The target is the bacterial circadian clock protein KaiB.

Target sequence: MQSQEKFRLKLYVTDHTLRSRQALVQLQRLCEEQFPNLYELEVVDVLEHPAEARAQRILATPTVVRELPHPIRRIIGDLADVDKVLAGLALHPETKDRGK

Starting antibody Fv, with VH and VL each numbered sequentially: VH: EVQLVESGGGLVKPGGSLRLSCAASGFTFSKDLMHWVRQAPGKGLEWVSSILGSGSSTYYADSVKGRFTISRDNSGNSLFLQMNSLRVEDTAVYYCARSKDGDRFTVNSVSFENWGQGTLVTVSS VL: QSVLTQTPSASGTPGQRVTISCSGSRSDIGGPLVYWFQQFPGAAPQLLIYRNTRRPSGVPARFSGSKSDTSASLAISGLRSEDEAHYYCAAFDYFDKVLVFGGGTKVTVL

The predicted pose of the binder on its target:
Amino acid sequence: MQSQEKFRLKLYVTDHTLRSRQALVQLQRLCEEQFPNLYELEVVDVLEHPAEARAQRILATPTVVRELPHPIRRIIGDLADVDKVLAGLALHPETKDRGK
Amino acid sequence: EVQLVESGGGLVKPGGSLRLSCAASGFTFSKDLMHWVRQAPGKGLEWVSSILGSGSSTYYADSVKGRFTISRDNSGNSLFLQMNSLRVEDTAVYYCARSKDGDRFTVNSVSFENWGQGTLVTVSS
Amino acid sequence: QSVLTQTPSASGTPGQRVTISCSGSRSDIGGPLVYWFQQFPGAAPQLLIYRNTRRPSGVPARFSGSKSDTSASLAISGLRSEDEAHYYCAAFDYFDKVLVFGGGTKVTVL
């Protein structure tokens, strides 16, 4: 039986503002609720990493990018609508372990 | 089996220096986030410093910034803490600790899964 | 600046449920992932709970974690004499790259 592939997620933010922290809280809660063992989440401050933001064509923050699995998917803006985030990034709940 | 063994603790006068070492075995050292955590006698735990698996980024508590330097030798599976300008308040047992998969710093990579036995640093005149 | 406040002590008799609290602001507790550590006298800390509620392999199910926006709790059900230890909460602030421990709670088994 194949295990479910781990989602590689990046959250692009601008500086360490309250808005940036709220975006992280929203995304962390979603990941921990839906697939707690199947994600890696990195936060990228576009002010600290402008070359990466340019290469990834980040036009606004917050932006969430799912780098893996391919193809790459992204959403921009408010992360509070859980269903919109899940659909836009093609994220699905963690498959239950076969631990018998 | 993961093992972490600290050494280099001892008695030092205020203003002096010590270098702590942590020998690691049983895992791929270069992939893991490593930490120093200290505990003053009869007191609680205090985080001191962390370093990415590659060594490319280091982090310090405000209380030790500018005085302590964390480093690692990935070929020798060793973590270090250079402590300069020591103060009486630095007296503590110093633990090294490991978080698995810390070669990329992610929000879920901090785990503190494994701890060493600690080494005592006493700063006294 | 970040401060995690724990009750300094808790006690119970064998078989009872003991709850330990860890309090902070929404930015100190609500956002970050919370960890709990158990420390026996003379020994190094051991990871008890990670990512708010998860138990590593080997930690008994009678230990459980929970979290709200301003507090985290560790519950020990079916208290046993071997549970007498100090318990620390911790939270990691990803933006400032700072780990903060609570002051610790001594659990006494009567």
């Amino acid at each position: 039986m194949q295990s479910q592939e781990k989602f590689r997620l990046k959250l692009y933010v601008t500086d360490h503002t309250l808005r940036s922290r709220q975006a992280l809280v929203q995304l962390q809660r979603l990941c921990e609720e839906q697939f707690p063992n199947l994600y890696e989440l990195e936060v990228v401050d576009v002010l600290e990493h402008p070359a990466e933001a340019r290469a990834q064509r980040i036009l606004a923050t917050p932006t969430v990018v799912r780098e893996l699995p391919h193809p790459i998917r992204r959403i921009i803006g408010d992360l509070a609508d859980v269903d919109k985030v899940l659909a836009g990034l093609a994220l699905h709940p963690e498959t239950k372990d076969r631990g018998k | 089996e993961v093992q972490l063994v600290e050494s280099g603790g001892g008695l030092v006068k205020p203003g002096g220096s010590l270098r702590l070492s942590c020998a690691a075995s049983g895992f791929t050292f270069s992939k893991d986030l490593m930490h120093w955590v200290r505990q003053a006698p009869g007191k609680g735990l205090e985080w001191v410093s962390s370093i990415l698996g590659s060594g490319s980024s280091t982090y310090y508590a405000d209380s030790v910034k500018g005085r302590f330097t964390i480093s690692r030798d990935n070929s020798g599976n060793s973590l270090f803490l250079q402590m300069n300008s020591l103060r009486v308040e630095d007296t503590a047992v110093y633990y090294c600790a490991r978080s698995k998969d810390g070669d990329r710093f992610t929000v879920n990579s901090v785990s503190f899964e494994n701890w060493g036995q600690g080494t005592l640093v006493t700063v006294s005149s | 600046q970040s401060v995690l406040t724990q009750t300094p002590s808790a006690s119970g008799t064998p078989g009872q449920r003991v709850t330990i609290s860890c309090s902070g602001s929404r930015s100190d507790i609500g956002g970050p992932l919370v960890y709990w550590f158990q420390q026996f006298p003379g020994a190094a800390p051991q990871l008890l709970i990670y990512r708010n509620t998860r138990r590593p392999s080997g930690v008994p199910a009678r230990f459980s974690g929970s979290k709200s926006d301003t507090s985290a709790s560790l519950a020990i059900s079916g208290l046993r004499s071997e549970d007498e230890a100090h318990y620390y909460c911790a939270a990691f602030d990803y933006f400032d790259k700072v780990l903060v421990f609570g002051g610790g709670t001594k659990v006494t088994v009567l």

All structures and effects described here are computed predictions, not experimental measurements.

## Step 1: VL G30D+T53N

VL G30, in CDR-L1, only grazes KaiB R29, and VL T53, in CDR-L2, has no lasting target contact. Is G30D+T53N predicted to improve on the starting design?

Result: No, they are roughly equal. VL D30 forms a salt bridge with KaiB R29 and the VL G31 backbone hydrogen-bonds to KaiB Q28, while VL N53 stays uninvolved. An exposed salt bridge may barely repay the cost of displacing water. Neither edit is kept.

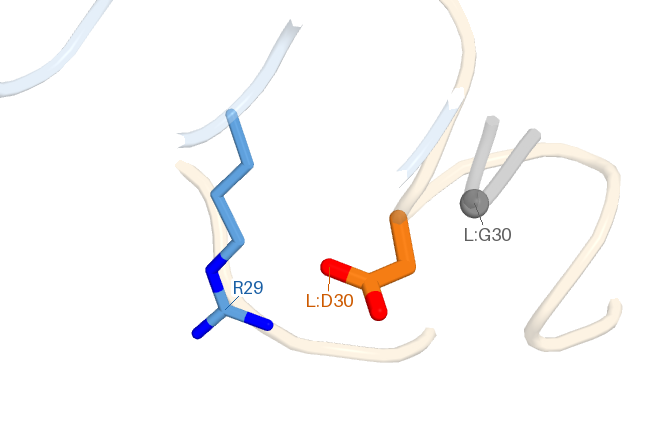
VL G30D beside KaiB R29, with the old side chain gray, the new one orange and target residues blue. These views use one predicted model apiece and draw its polar contacts as dashes; the description keeps to bonds found in a majority of the models.

## Step 2: VL G30E

Glutamate offers a longer acidic reach from the glycine that grazes KaiB R29. Would G30E be expected to disrupt binding?

Result: No, predicted binding looks undisturbed. VL E30 pairs with KaiB R29 and rests against KaiB V25, but VH V107 loses its contact with KaiB Q28. The changes may offset each other, and the starting design stays.

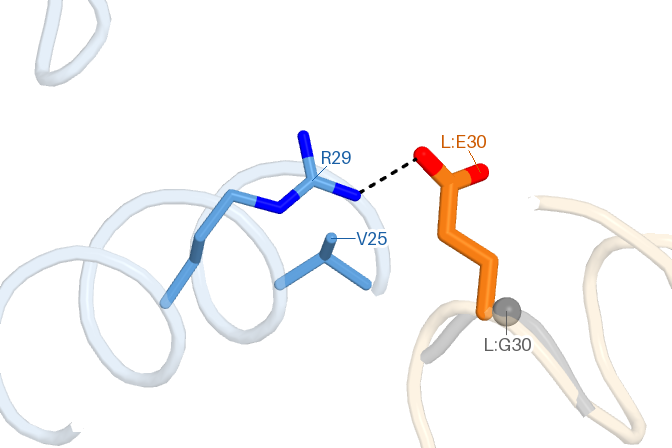
VL G30E with KaiB V25 and R29.

## Step 3: VH R104I

VH R104, in CDR-H3, forms salt bridges with KaiB E40 and E42 and lies against the like-charged KaiB R8. Is the binder with R104I predicted to be weaker or stronger?

Result: Weaker. The variant has no reliable docked arrangement. Isoleucine cannot pair with the glutamates, which probably matters more than relieving the repulsion from R8. The arginine stays.

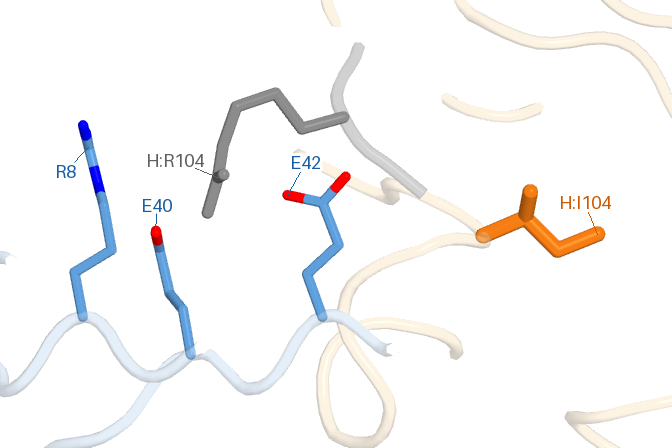
VH R104I laid onto the earlier design's pose, with KaiB R8, E40 and E42.

## Step 4: VL R51E+Y94T

VL R51, in CDR-L2, makes a salt bridge with KaiB E32 and a hydrogen bond to the KaiB P36 backbone. VL Y94, in CDR-L3, leans on KaiB V43 and hydrogen-bonds to its backbone. What is the predicted verdict on R51E+Y94T: tighter, looser or the same?

Result: Looser. The complex cannot be modelled with confidence. Glutamate may repel KaiB E32, and threonine may be too short to cover V43, but their effects cannot be separated. Both are dropped.

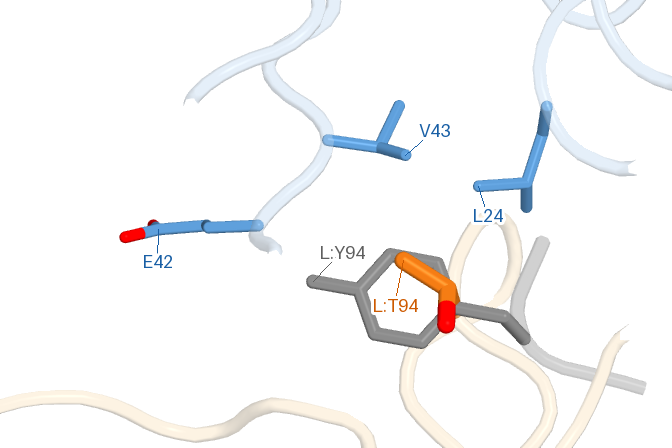
VL Y94T with KaiB L24, E42 and V43.

## Step 5: VH F105H

VH F105, in CDR-H3, just brushes KaiB E42. How would you characterise the predicted outcome of F105H?

Result: Essentially unchanged binding. The histidine makes no lasting contact, VH R104 loses its salt bridge to KaiB E42, and VH V107 leaves KaiB Q28. The ring at 105 seems to contribute little, and the edit is not kept.

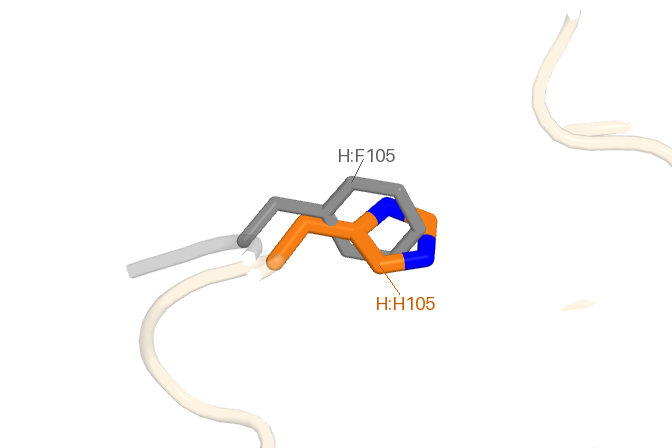
VH F105H, with no target residue close enough to draw.

## Step 6: VH N108L

VH N108, in CDR-H3, sits against KaiB Y39 and hydrogen-bonds to the backbone of KaiB Y39 and L41. Is N108L predicted to improve on the best design so far?

Result: No, it is a step backward. No dependable binding geometry emerges. The exposed edge of this target strand probably needs a polar partner, and a leucine side chain cannot hydrogen-bond. The edit is discarded.

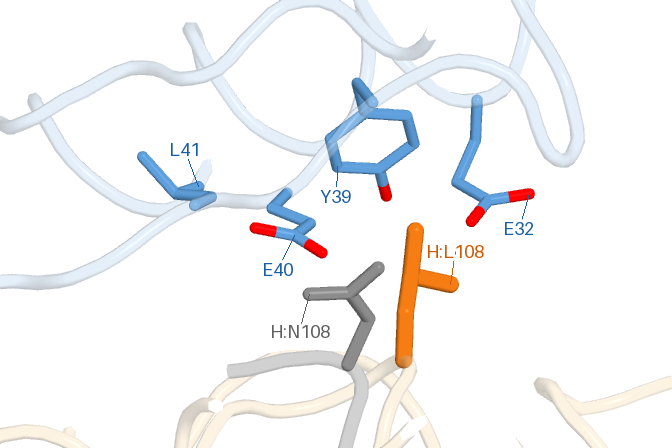
VH N108L with KaiB E32, Y39, E40 and L41.

## Step 7: VL F95Y

VL F95, in CDR-L3, nestles among KaiB H16, S20, R21, L24 and V43. Would adding a hydroxyl through F95Y be expected to disrupt binding?

Result: No, binding looks undisturbed in the model. Tyrosine keeps those contacts, reaches KaiB V13 and hydrogen-bonds to the KaiB S20 backbone. VL G31 and R54 gain hydrogen bonds to KaiB Q28 and E32, respectively, while VH V107 loses Q28. The cost of burying a hydroxyl may cancel the gains. Phenylalanine stays.

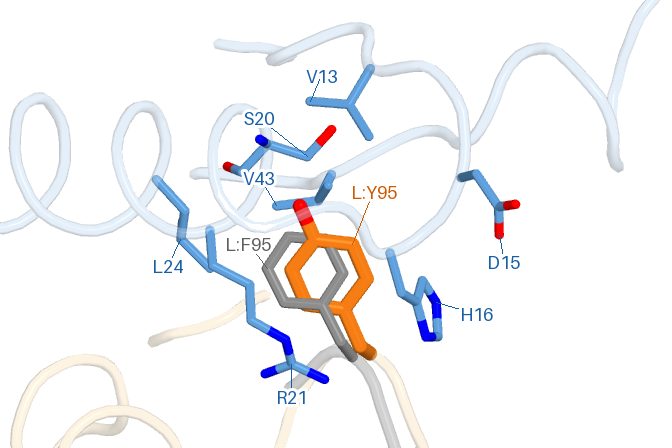
VL F95Y with KaiB V13, D15, H16, S20, R21, L24 and V43.

## Step 8: VL R51F

This edit puts a nonpolar ring in place of the arginine that binds KaiB E32 and the P36 backbone. Is the binder with R51F predicted to be weaker or stronger?

Result: Stronger. VL F51 lies against KaiB Q28 and E32, although the arginine's polar bonds are gone and VH V107 loses Q28. Covering this helix surface with a nonpolar group appears to be worth more than the salt bridge. R51F is carried forward.

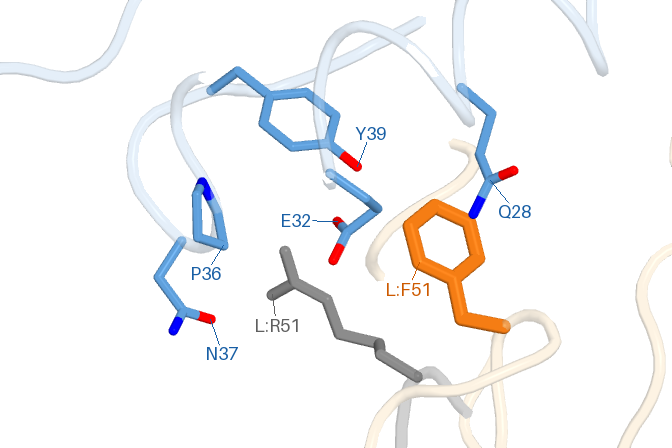
VL R51F with KaiB Q28, E32, P36, N37 and Y39.

## Step 9: VL F51L

Leucine is smaller than the ring now resting on KaiB Q28 and E32. What is the predicted verdict on F51L: tighter, looser or the same?

Result: Tighter. VL L51 makes only glancing contact with KaiB Q28, E32 and Y39, so the contacts do not explain the gain. A compact nonpolar side chain may simply fit more easily. This becomes the best design so far.

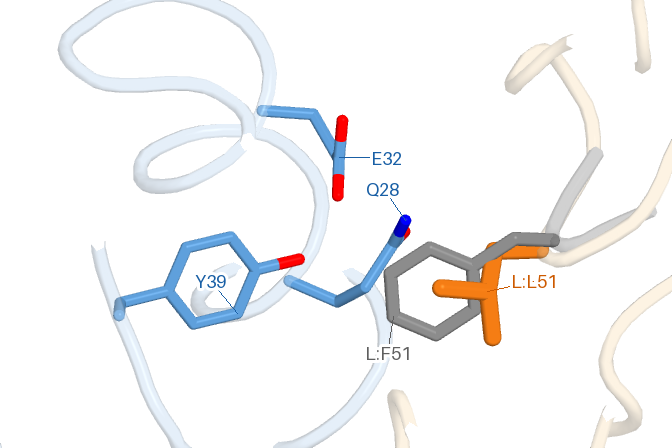
VL F51L with KaiB Q28, E32 and Y39.

## Step 10: VL F95Y

With VL L51 in place, VL F95 touches KaiB V13, H16, S20, R21, L24 and V43. How would you characterise the predicted outcome of F95Y in this setting?

Result: Severely impaired binding. Tyrosine again hydrogen-bonds to the KaiB S20 backbone, and VL Y94 gains a bond to the KaiB V43 backbone, but the ring at 95 loses KaiB R21 and L24. The pocket may now accept the hydroxyl only by displacing the ring. An edit tolerated in one design can be costly in another, and F95 stays.

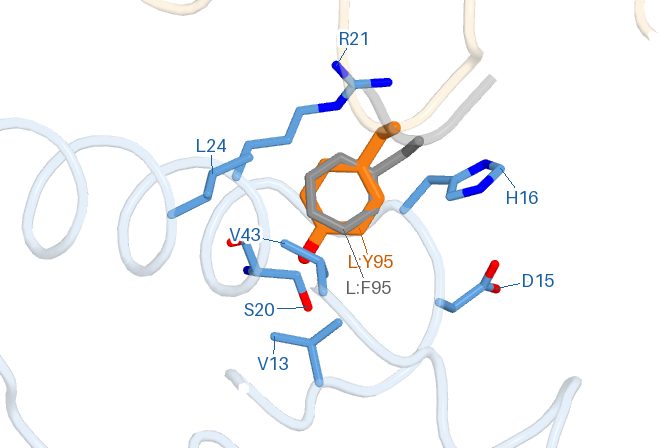
VL F95Y in the pocket of KaiB V13, D15, H16, S20, R21, L24 and V43.

## Step 11: VH V107S

VH V107, in CDR-H3, presses against KaiB L41, and their backbones share a hydrogen bond. Is V107S predicted to improve on the best design so far?

Result: No, it is a step backward. Serine holds no lasting contact, and the binder shifts. New contacts, including a salt bridge from VL D69 to KaiB R29, accompany the loss of links from VL R54, D93 and D96 to KaiB E32, R21 and H16, respectively. Valine's nonpolar bulk probably holds the backbone pairing in place, and it is retained.

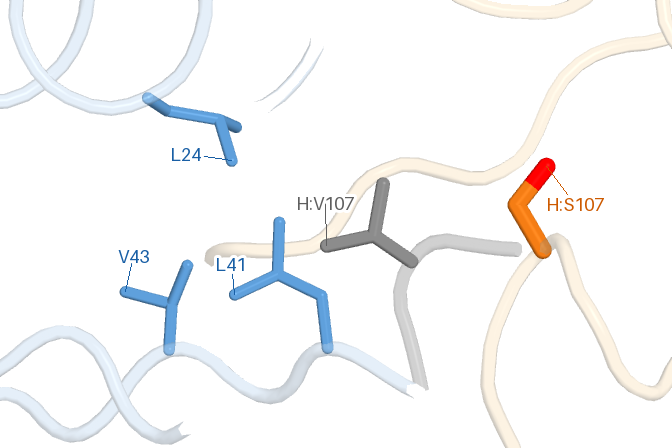
VH V107S with KaiB L24, L41 and V43.

## Step 12: VL L51Y

VL L51 lightly touches KaiB Q28, E32 and Y39. Would L51Y be expected to disrupt binding?

Result: Yes, predicted binding is badly disrupted. Tyrosine finds no stable contact, and VL Y94 comes away from KaiB L24. Since phenylalanine was accepted here, the hydroxyl's added length or polarity is the likely problem. Leucine stays.

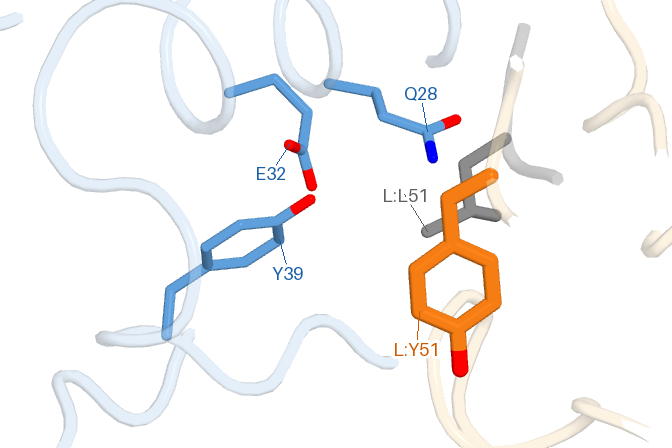
VL L51Y with KaiB Q28, E32 and Y39.

## Step 13: VH D101Y

VH D101 lies in CDR-H3 but makes no consistent contact with KaiB. Is the binder with D101Y predicted to be weaker or stronger?

Result: Neither. Tyrosine also stays clear of the target, although VH V107 now meets KaiB L24 and VL N52 hydrogen-bonds to KaiB Q28. The position seems too remote to matter much, and the edit is not kept.

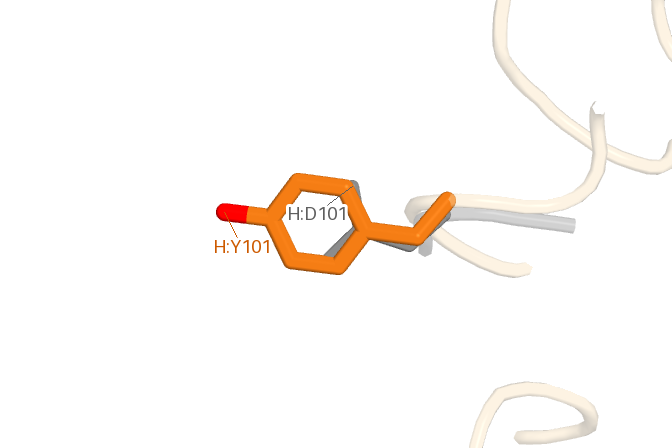
VH D101Y, with no target residue near enough to draw.

## Step 14: VH N108E + VL G30E

VH N108 still rests on KaiB Y39 and bonds to the Y39 and L41 backbone, while VL G30 now skims KaiB V25. What is the predicted verdict on N108E+G30E: tighter, looser or the same?

Result: Tighter. VH E108 lies along KaiB Y39 and E40 and keeps a hydrogen bond to the L41 backbone. VL E30 only skims V25, and VL F95 loses KaiB V13. Unlike leucine, glutamate at 108 can combine packing with hydrogen bonding, which may help. G30E alone was neutral, but in an earlier design, so neither edit can take sole credit. Both are carried forward.

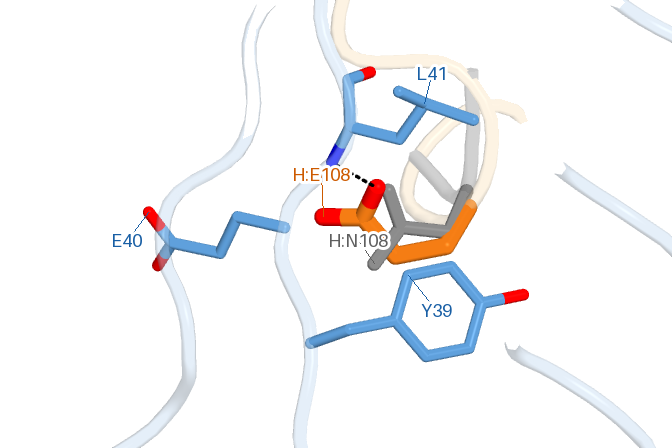
VH N108E with KaiB Y39, E40 and L41.

## Step 15: VL Y94I

VL Y94 now covers KaiB L24 and V43. How would you characterise the predicted outcome of Y94I?

Result: Impaired binding. Isoleucine scarcely reaches either residue. VH T106 gains contact with KaiB E42, but VH E108 leaves KaiB Y39 and sits near the like-charged E40. This patch probably needs the reach of a broad ring, so tyrosine stays.

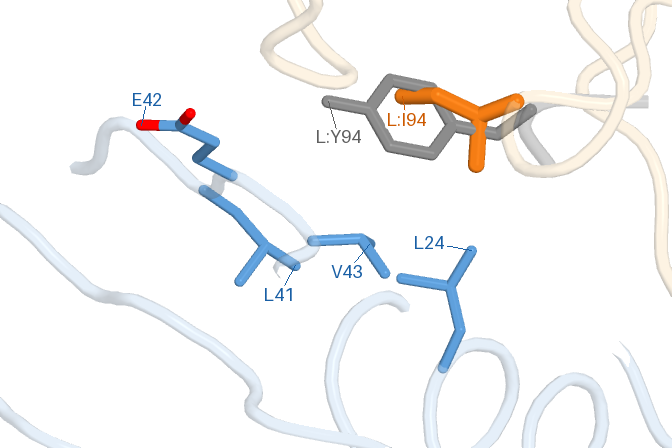
VL Y94I with KaiB L24, L41, E42 and V43.

## What KaiB wants from a binder

The best design overall comes from step 14 and carries VH N108E + VL G30E+R51L. It is predicted to bind far better than the start, with moderate confidence in the modelled interface.

Final sequence: VH: EVQLVESGGGLVKPGGSLRLSCAASGFTFSKDLMHWVRQAPGKGLEWVSSILGSGSSTYYADSVKGRFTISRDNSGNSLFLQMNSLRVEDTAVYYCARSKDGDRFTVESVSFENWGQGTLVTVSS VL: QSVLTQTPSASGTPGQRVTISCSGSRSDIEGPLVYWFQQFPGAAPQLLIYLNTRRPSGVPARFSGSKSDTSASLAISGLRSEDEAHYYCAAFDYFDKVLVFGGGTKVTVL

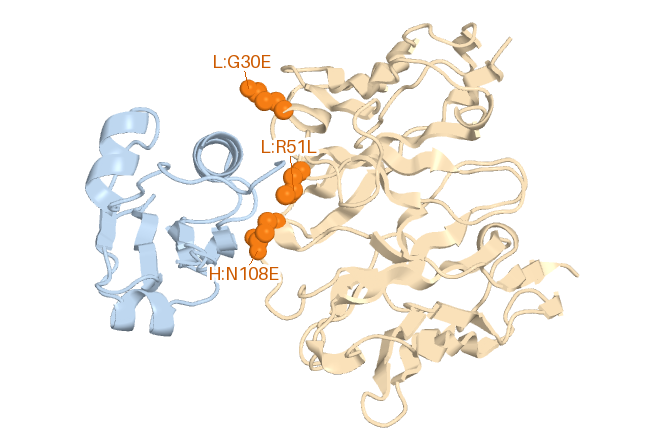
The final complex, with KaiB pale blue, the binder pale orange and side chains that differ from the start as orange spheres.

Along KaiB's Y39 to V43 strand, the predictions favor a positive VH R104 facing E40 and E42, a nonpolar VH V107 against L41, and a hydrogen-bonding side chain at VH 108. Around KaiB L24 and V43, they favor the aromatic pair VL Y94 and F95. Near KaiB Q28 and E32, they favor a compact nonpolar residue at VL 51, with leucine the best tried. In the final model, VL D93 and D96 also pair with KaiB R21, and VL R54 with KaiB E32, though these positions were never edited.

The predictions argue against tyrosine at VL 51, tyrosine at VL 95 once L51 is present, smaller side chains at VL 94 or VH 107, and nonpolar replacements at VH 104 or 108. They give little reward for edits at VH 101 and 105 or for an added salt bridge to KaiB R29.